# Designing an antibody Fv against a Zooshikella peptidase

The starting design is an antibody Fv whose loops sit across the strands and neighbouring loops of a peptidase from Zooshikella, possibly just one domain of that protein. Every structure and binding outcome here is predicted by computation, and none is measured.

Target sequence: MKTTLIASLVSVLACSHVLAGTDLSPAQAKQLEEQGIIKPLAVLQAQALKTKPGEIIRSELEQDNSRYEYEFTIIDAQKAYWELEVNAQTGAVTKMELDD

Starting design: VH: EVQLVESGGGLVQPGGSLRLSCEASEITLRKYFMNWVRQAPGKGLEWVSIILQSDATYYADSVKGRFTISRDNSKNTMYLQMNSLRAEDTAVYYCARSERLPYFDFWGQGTLVTVSS VL: QSVLTQPPSVSAAPGQKVTISCSGSSSNIGVNEVSWYQQLPGTAPKLLIYDNNQRPSGIPDRFSGSKSGTSATLGITGLQTGDEADYYCGTQEEGTYYSVFGGGTKLTVL

In silico complex, binder last:
């Protein structure tokens, strides 16, 4: 698996390698939304569904330094699972992966 | 070491067709956003097309309707089918990988397409 | 015409510092992250900066980036003759998968 934690083994020069961003609770996400720091969840979900039609079965907000990313799990019409990341500040879909 | 190798460039007359290939080694193309970016001689970079992991495709207005991007996962190869070629399509064509938008983290060395009578 | 505006050229002596500007709009740089690419003569572009100010592994810290409003800046300190190249900024248009680039800046090290 090429997704090993190799970066964590070279930690001396990797000053910003925080393993996995910090998961934020729904209450924390709502507060950030009300403060205008991130876009409304419904808007971000719509962006994800525009890119990959289906049903969102999971929504998780993560913070990595000053970057906020929503991770959505979408099940499509073929019952395949897709993982999408949407930049919560811009609404741009930044990652997508078929999860077999 | 990861490599992207473009091929299929050459000299073609206006109105002709050409298919470019980008073969990858040590990565699986389907896992990434894959792009074509071109550079006319002595000019800057111009984005041409993207294919998403879902097979959705998008094109620059200048090539829409004439160019088709595709990917053959069994050969780990991306293609650009170029039809109705024009002199302004003359350029070096790069395939470029994006692990995460909006940046291109890996580029091939390019293949030259010349459209001339 | 490039969507993003860069000066056509910049120059400085070895050991000096140079900055390269990239001007866009509210629909691109204003809302999306900026990347920078180095293209040495006769070669393909190489990613130099991503997410406005982040360096890929292997890029020395004398290369830096920043973004403010609808503009971005690439900074290069300790100039070396090997830094002579074309430099391009890039980003994405809001609400699309379209990438846009600056016209490129030729750096000469005198």
């Amino acid at each position: 698996m090429k997704t090993t934690l190799i970066a964590s083994l070279v930690s001396v020069l990797a000053c910003s390698h925080v393993l996995a961003g910090t998961d934020l609770s729904p209450a924390q996400a709502k507060q950030l939304e009300e403060q205008g720091i991130i876009k409304p969840l419904a808007v971000l979900q719509a962006q994800a569904l525009k890119t990959k039609p289906g049903e969102i079965i999971r929504s998780e907000l993560e913070q990595d330094n000053s970057r906020y990313e929503y991770e959505f799990t979408i099940i499509d019409a073929q019952k395949a699972y897709w993982e999408l990341e949407v930049n919560a500040q811009t609404g741009a879909v930044t990652k997508m992966e078929l999860d077999d | 070491e990861v490599q992207l190798v473009e091929s299929g460039g050459g000299l073609v007359q206006p109105g002709g067709s050409l298919r470019l290939s980008c073969e990858a080694s040590e990565i699986t193309l389907r896992k990434y956003f894959m792009n074509w970016v071109r550079q006319a001689p002595g000019k800057g970079l111009e984005w041409v097309s993207i294919i998403l992991q879902s097979d959705a495709t998008y094109y620059a207005d200048s090539v829409k309707g004439r160019f088709t991007i595709s990917r053959d996962n069994s050969k780990n190869t991306m293609y650009l089918q170029m039809n109705s070629l024009r002199a302004e399509d003359t350029a070096v064509y790069y395939c470029a990988r994006s692990e995460r938008l909006p940046y291109f983290d890996f580029w091939g060395q390019g293949t030259l397409v010349t459209v001339s009578s | 015409q490039s969507v993003l505006t860069q000066p056509p050229s910049v120059s400085a002596a070895p050991g000096q510092k140079v900055t390269i500007s990239c001007s866009g709009s509210s629909s691109n740089i204003g809302v999306n992250e900026v990347s920078w690419y180095q293209q040495l003569p006769g070669t393909a572009p190489k990613l130099l900066i991503y997410d406005n100010n982040q360096r890929p592994s292997g890029i020395p810290d004398r290369f830096s980036g920043s973004k403010s409003g609808t503009s971005a800046t690439l900074g290069i300190t300790g100039l070396q003759t090997g830094d002579e190249a074309d430099y391009y900024c890039g980003t994405q248009e809001e609400g699309t998968y379209y990438s846009v680039f600056g016209g490129g800046t030729k750096l000469t090290v005198l």

Residues are numbered sequentially along each chain, not by an antibody scheme. Heavy-chain F33 lies against target T94, K95 and M96, while heavy-chain L52, Q53 and S54 gather around that methionine. Heavy-chain Q53 also hydrogen-bonds to its backbone, and heavy-chain L101 bonds backbone to backbone with target T94. Heavy-chain R100 sits near the like charge of target R67, which forms salt bridges with light-chain E33 and D51. Light-chain Y97 hydrogen-bonds to target T51.

## The CDR-H3 and CDR-L3 loops

Relative to the starting design, heavy-chain L to T at position 101 with light-chain Y to N at position 97 weakens the predicted association. The model cannot place this design reliably, so the fate of the bonds to target T94 and T51 is unknown. Both new side chains are smaller and more polar, and may cover the surface less well.

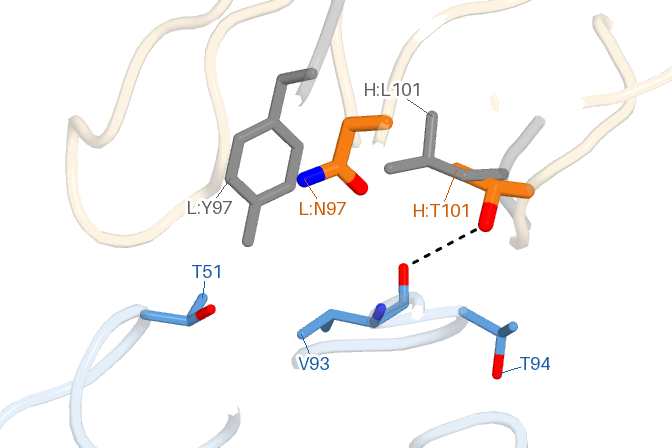
Heavy-chain L to T at position 101 and light-chain Y to N at position 97 near target T51, V93 and T94, with old side chains gray, new ones orange and target residues blue. Throughout, dashed lines are the polar contacts of just the one model drawn; the description keeps to bonds found in a majority of the models.

The next design carries heavy-chain L to I at position 101 and light-chain G to K at position 95; predicted binding is greatly diminished. Again no dependable pose emerges. Isoleucine branches close to the backbone and might disturb the pairing with target T94. The glycine has no stable contact, but its flexibility could matter to the loop's shape.

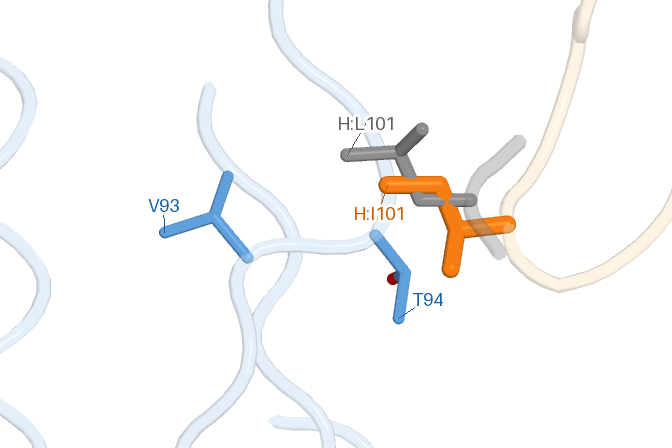
Heavy-chain L to I at position 101, beside target V93 and T94.

## CDR-H2 and the surrounding loops

If the heavy chain takes L to V at position 52 and Q to F at position 53, the complex is expected to form far less readily. Both original residues rest on target M96, and the new arrangement is uncertain. Valine has less reach, and phenylalanine cannot supply glutamine's side-chain hydrogen bond, so either could be responsible.

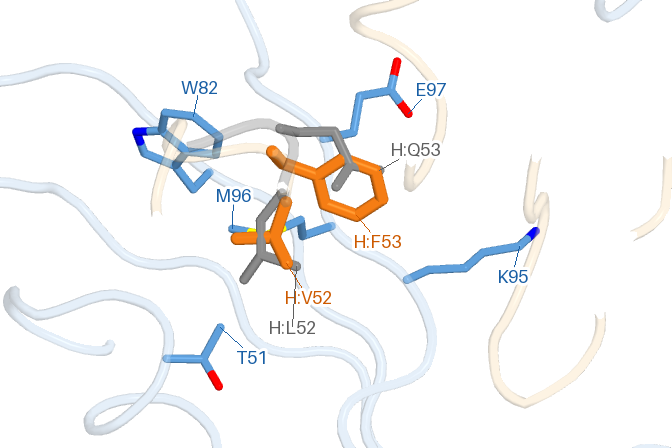
Heavy-chain L to V at position 52 and Q to F at position 53, overlaid on the earlier pose near target T51, W82 and M96.

Against the starting design, heavy-chain A to N at position 56 with light-chain E to G at position 94 greatly strengthens the predicted association. Neither old residue holds a steady contact. The asparagine now grazes target K50 and T51, and the glycine grazes target T90.

The pose also shifts, bringing heavy-chain Q53 against target W82, light-chain V31 against target T90 and light-chain E33 against target R67. This reseating may matter more than the faint new contacts. Both mutations are carried forward.

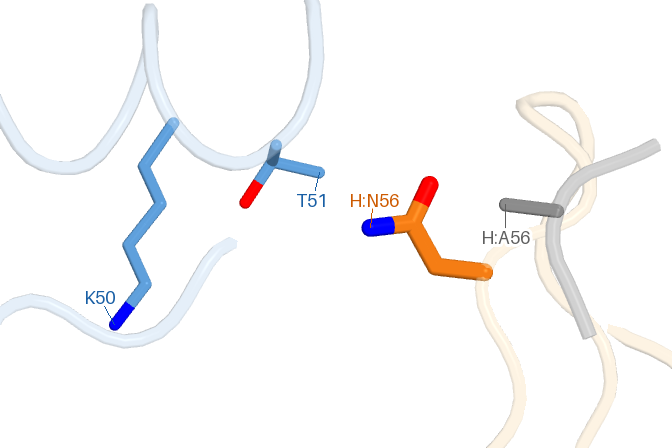
Heavy-chain A to N at position 56, beside target K50 and T51.

Next come heavy-chain L to N at position 52 and R to N at position 100; modelled binding falls sharply. The arginine forms a salt bridge with target E69 and lies along target T94 and K95, whereas its short, neutral replacement only brushes the latter pair. Heavy-chain N52 does rest on target M96, but heavy-chain S54 loses that contact. Lost charge and reach are a plausible cause, though the mutations are not separated.

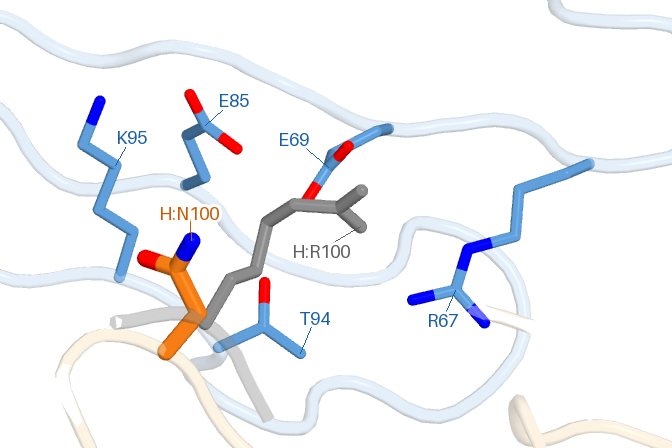
Heavy-chain R to N at position 100, among target R67, E69, E85, T94 and K95.

With heavy-chain N to H at position 56 and light-chain D to H at position 51, the complex is predicted to form about as readily. Heavy-chain H56 settles against target T51, while light-chain position 51 has no stable contact with either side chain in this pose. Heavy-chain R100 gains a salt bridge to target E85 but leaves target K95, and light-chain Y97 loses its bond to target T51. Gains and losses may cancel, and neither mutation is kept.

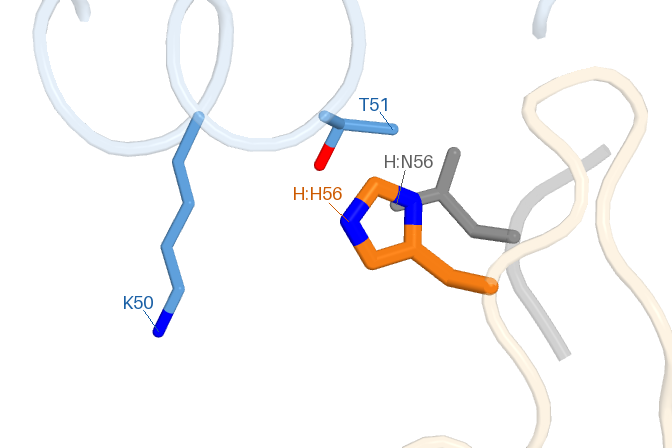
Heavy-chain N to H at position 56, beside target K50 and T51.

Relative to the best design so far, heavy-chain S to Q at position 54 with light-chain Y to D at position 98 strengthens the computed association. Serine bonds to the backbone of target T51; the longer glutamine instead bonds to and lies against target K52, still touching target M96. Light-chain position 98 has no steady contact before or after.

Elsewhere, heavy-chain E99 gains a salt bridge to target K95, heavy-chain F33 reaches target V93, and light-chain Y97 moves its hydrogen bond from target T51 to the V93 backbone. The benefit may therefore be spread across the interface. Both mutations are kept.

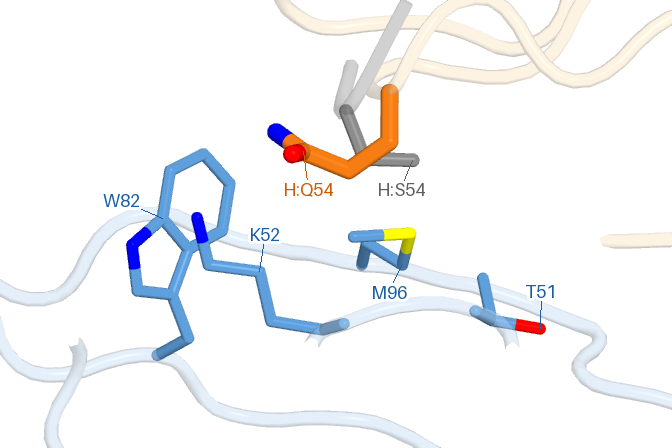
Heavy-chain S to Q at position 54, near target T51, K52, W82 and M96.

## CDR-H2 and CDR-L1

The next design has heavy-chain L to F at position 52 and light-chain V to I at position 31; predicted binding is much diminished. Where leucine only grazes target T51, phenylalanine lies against target T51 and V93. Isoleucine stays on target T90 but lacks valine's backbone hydrogen bond to target N87. Heavy-chain F33 leaves target V93, and the salt bridge from heavy-chain E99 disappears. Extra local packing can evidently come with losses elsewhere.

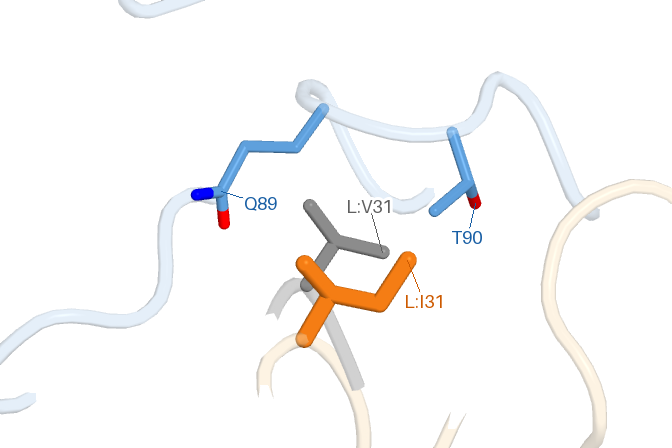
Light-chain V to I at position 31, beside target Q89 and T90.

If the binder instead takes heavy-chain Q to S at position 54 with light-chain V to I at position 31, the complex is expected to form less readily. Serine trades target K52 for the T51 backbone, and the isoleucine again lacks the bond to target N87. Heavy-chain F33 also comes off target M96 and heavy-chain E99 loses its salt bridge, any of which may contribute.

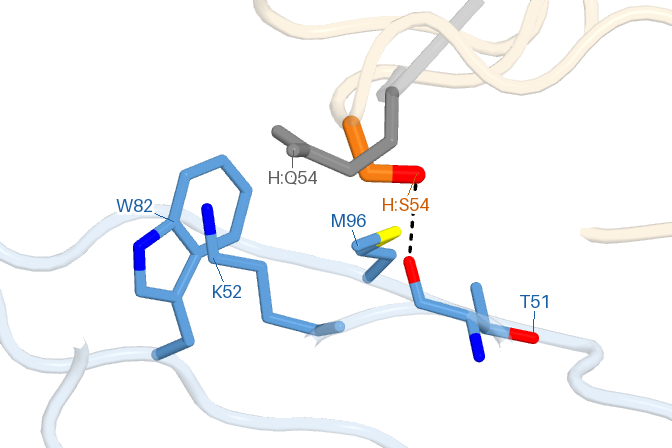
Heavy-chain Q to S at position 54, near target T51, K52, W82 and M96.

Compared with the best design so far, heavy-chain L to F at position 52 with Q to S at position 54 strengthens the predicted association. The ring now spans target T51, V93 and M96, and serine bonds to the target T51 backbone. Heavy-chain R100 gains a salt bridge with target E69, although heavy-chain E99 loses its own with target K95.

Both mutations are carried forward, even though each fares poorly alongside light-chain I31. Perhaps the small serine leaves room for the ring, or perhaps retaining light-chain V31 matters; these pairings cannot distinguish the two.

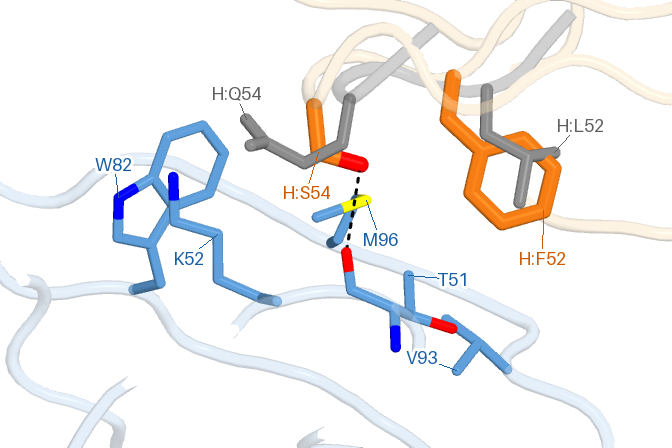
Heavy-chain L to F at position 52 and Q to S at position 54, near target T51, K52, V93 and M96.

## The patch around target T51, V93 and M96

Now take heavy-chain F to V at position 52 and N to K at position 56; computed binding is diminished. Of the ring's partners, valine keeps only target M96, suggesting that it is too small for the patch. Lysine retains target T51 and adds target P53. Farther away, heavy-chain L101 loses its packing against target T94, and light-chain N32 its bond to target N87.

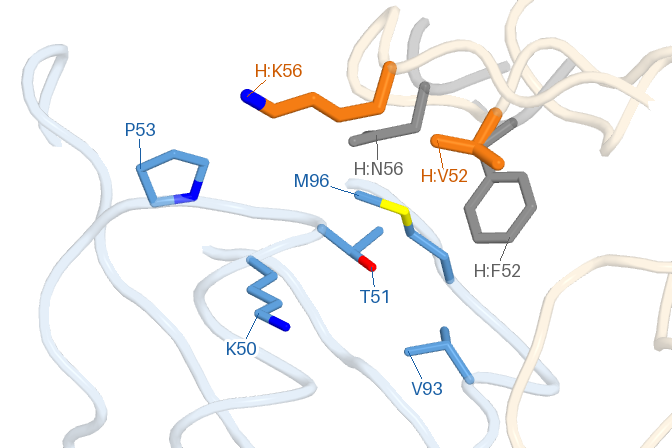
Heavy-chain F to V at position 52 and N to K at position 56, near target T51, P53, V93 and M96.

Given heavy-chain F to Y at position 52 and light-chain G to L at position 94, the complex is predicted to form less readily. Tyrosine covers the same residues as phenylalanine, and leucine touches target T90 more fully than glycine. However, light-chain V31 and N32 lose their bonds to target N87, and light-chain Y97 leaves target A92. Added bulk at either site may displace the light chain.

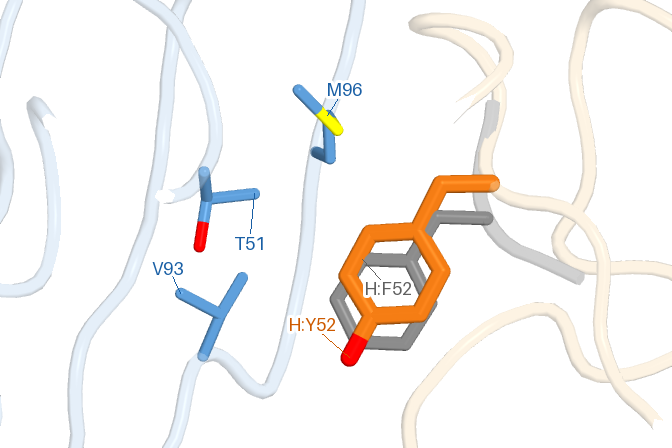
Heavy-chain F to Y at position 52, against target T51, V93 and M96.

## The target's charged strands and the loop around T90

Relative to the best design so far, heavy-chain Q to D at position 53 with R to W at position 100 greatly weakens the modelled association. No trustworthy pose results, so only the old contacts offer clues. Tryptophan cannot replace arginine's salt bridges to target E69 and E85. Aspartate is shorter than glutamine and lacks its donor group, which may cost the bond to the target M96 backbone.

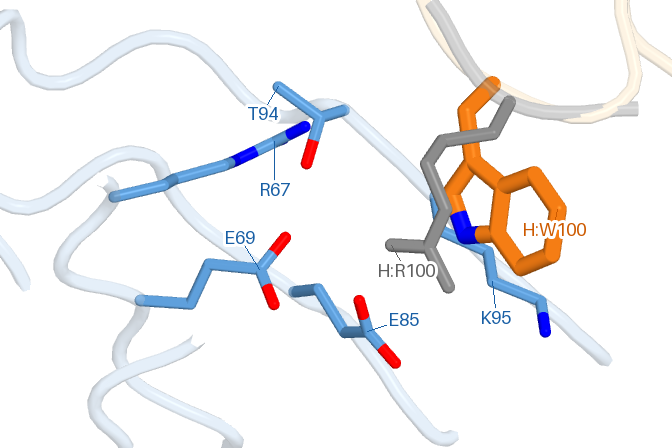
Heavy-chain R to W at position 100, overlaid on the earlier pose among target R67, E69, E85 and K95.

Another design carries light-chain V to I at position 31 and Q to L at position 92; predicted binding is roughly preserved. Isoleucine stays against target T90, while leucine gives up glutamine's faint contact with target A92. Light-chain positions 31 and 32 both lose their bonds to target N87, so that loss alone probably does not explain the earlier declines. Neither mutation is kept.

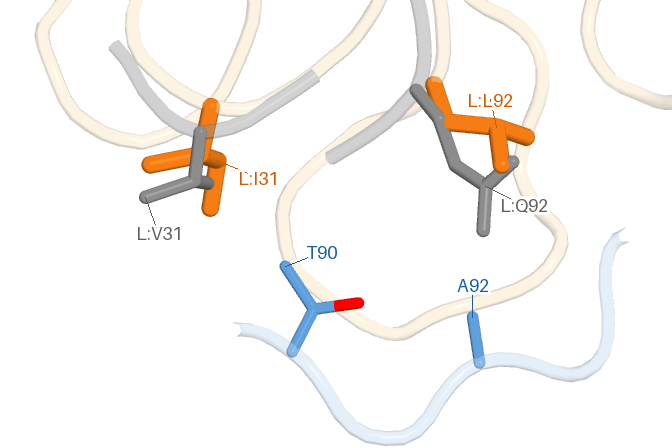
Light-chain V to I at position 31 and Q to L at position 92, beside target T90 and A92.

If the binder undergoes heavy-chain Q to Y at position 53 and light-chain Y to W at position 97, the complex is expected to form far less readily. The original residues hydrogen-bond to the target backbone at M96 and V93, respectively. Bulkier replacements may not fit those geometries, but the new pose is too uncertain to confirm this.

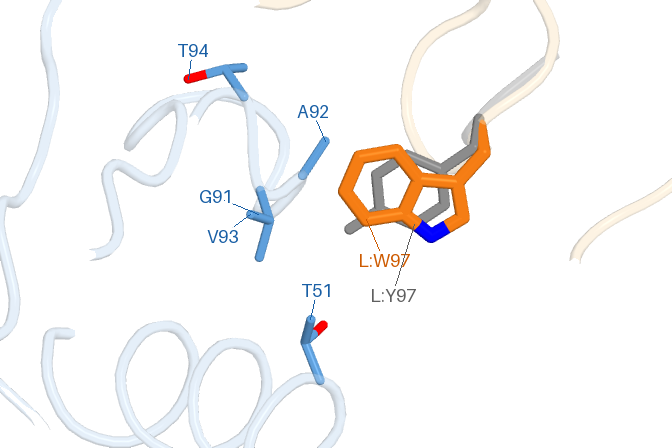
Light-chain Y to W at position 97, overlaid on the earlier pose near target T51, A92 and V93.

Against the best design so far, heavy-chain S to T at position 54 with light-chain Y to V at position 97 greatly weakens the predicted association. Threonine touches target K52, W82 and M96 but drops the bond to the target T51 backbone, which heavy-chain N56 picks up. Valine keeps none of tyrosine's hold on target A92 and V93. That uncompensated loss seems the likelier cause, although it is not isolated.

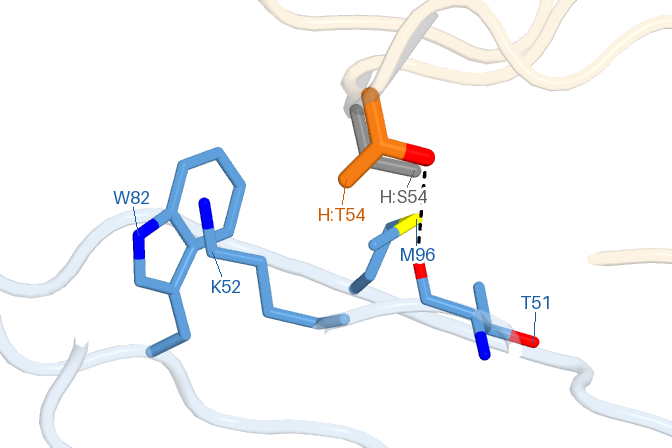
Heavy-chain S to T at position 54, near target T51, K52, W82 and M96.

## The whole interface

The best design overall differs from the start by heavy-chain L to F at position 52 and A to N at position 56, and light-chain E to G at position 94 and Y to D at position 98. It is predicted to bind far better than the start, with a confidently modelled interface.

Final design: VH: EVQLVESGGGLVQPGGSLRLSCEASEITLRKYFMNWVRQAPGKGLEWVSIIFQSDNTYYADSVKGRFTISRDNSKNTMYLQMNSLRAEDTAVYYCARSERLPYFDFWGQGTLVTVSS VL: QSVLTQPPSVSAAPGQKVTISCSGSSSNIGVNEVSWYQQLPGTAPKLLIYDNNQRPSGIPDRFSGSKSGTSATLGITGLQTGDEADYYCGTQEGGTYDSVFGGGTKLTVL

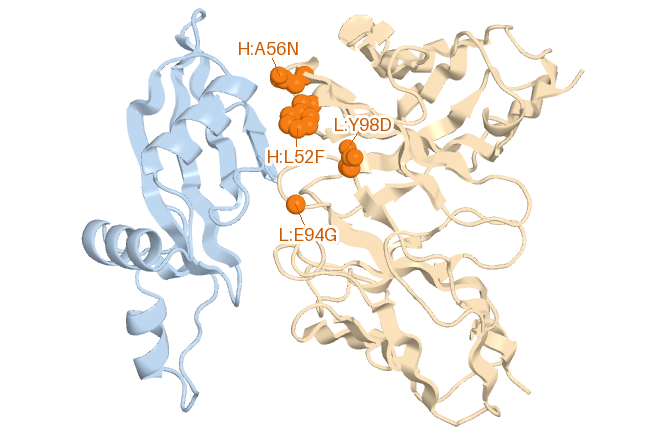
The whole final complex, with the target pale blue, the binder pale orange and side chains that differ from the start as orange spheres.

The predictions favor a binder that covers target A92 through M96 and hydrogen-bonds to the backbone there. Because mutations come in pairs, individual preferences remain inferences. Aromatic heavy-chain F33 and F52 supply packing, while heavy-chain Q53, heavy-chain L101 and light-chain Y97 bond to the target backbone. Beside heavy-chain F52, a small polar serine at position 54 suits target T51. Long, positive heavy-chain R100 meets target E69 and E85, and negative light-chain E33 meets target R67.

At the rim, the predictions favor glycine at light-chain position 94 and appear to tolerate asparagine or histidine at heavy-chain position 56. They argue against shrinking heavy-chain F52, putting an aromatic or acidic residue in place of heavy-chain Q53, removing the charge of heavy-chain R100, introducing a beta-branched residue at heavy-chain position 101, or replacing light-chain Y97 with either a smaller or a bulkier side chain.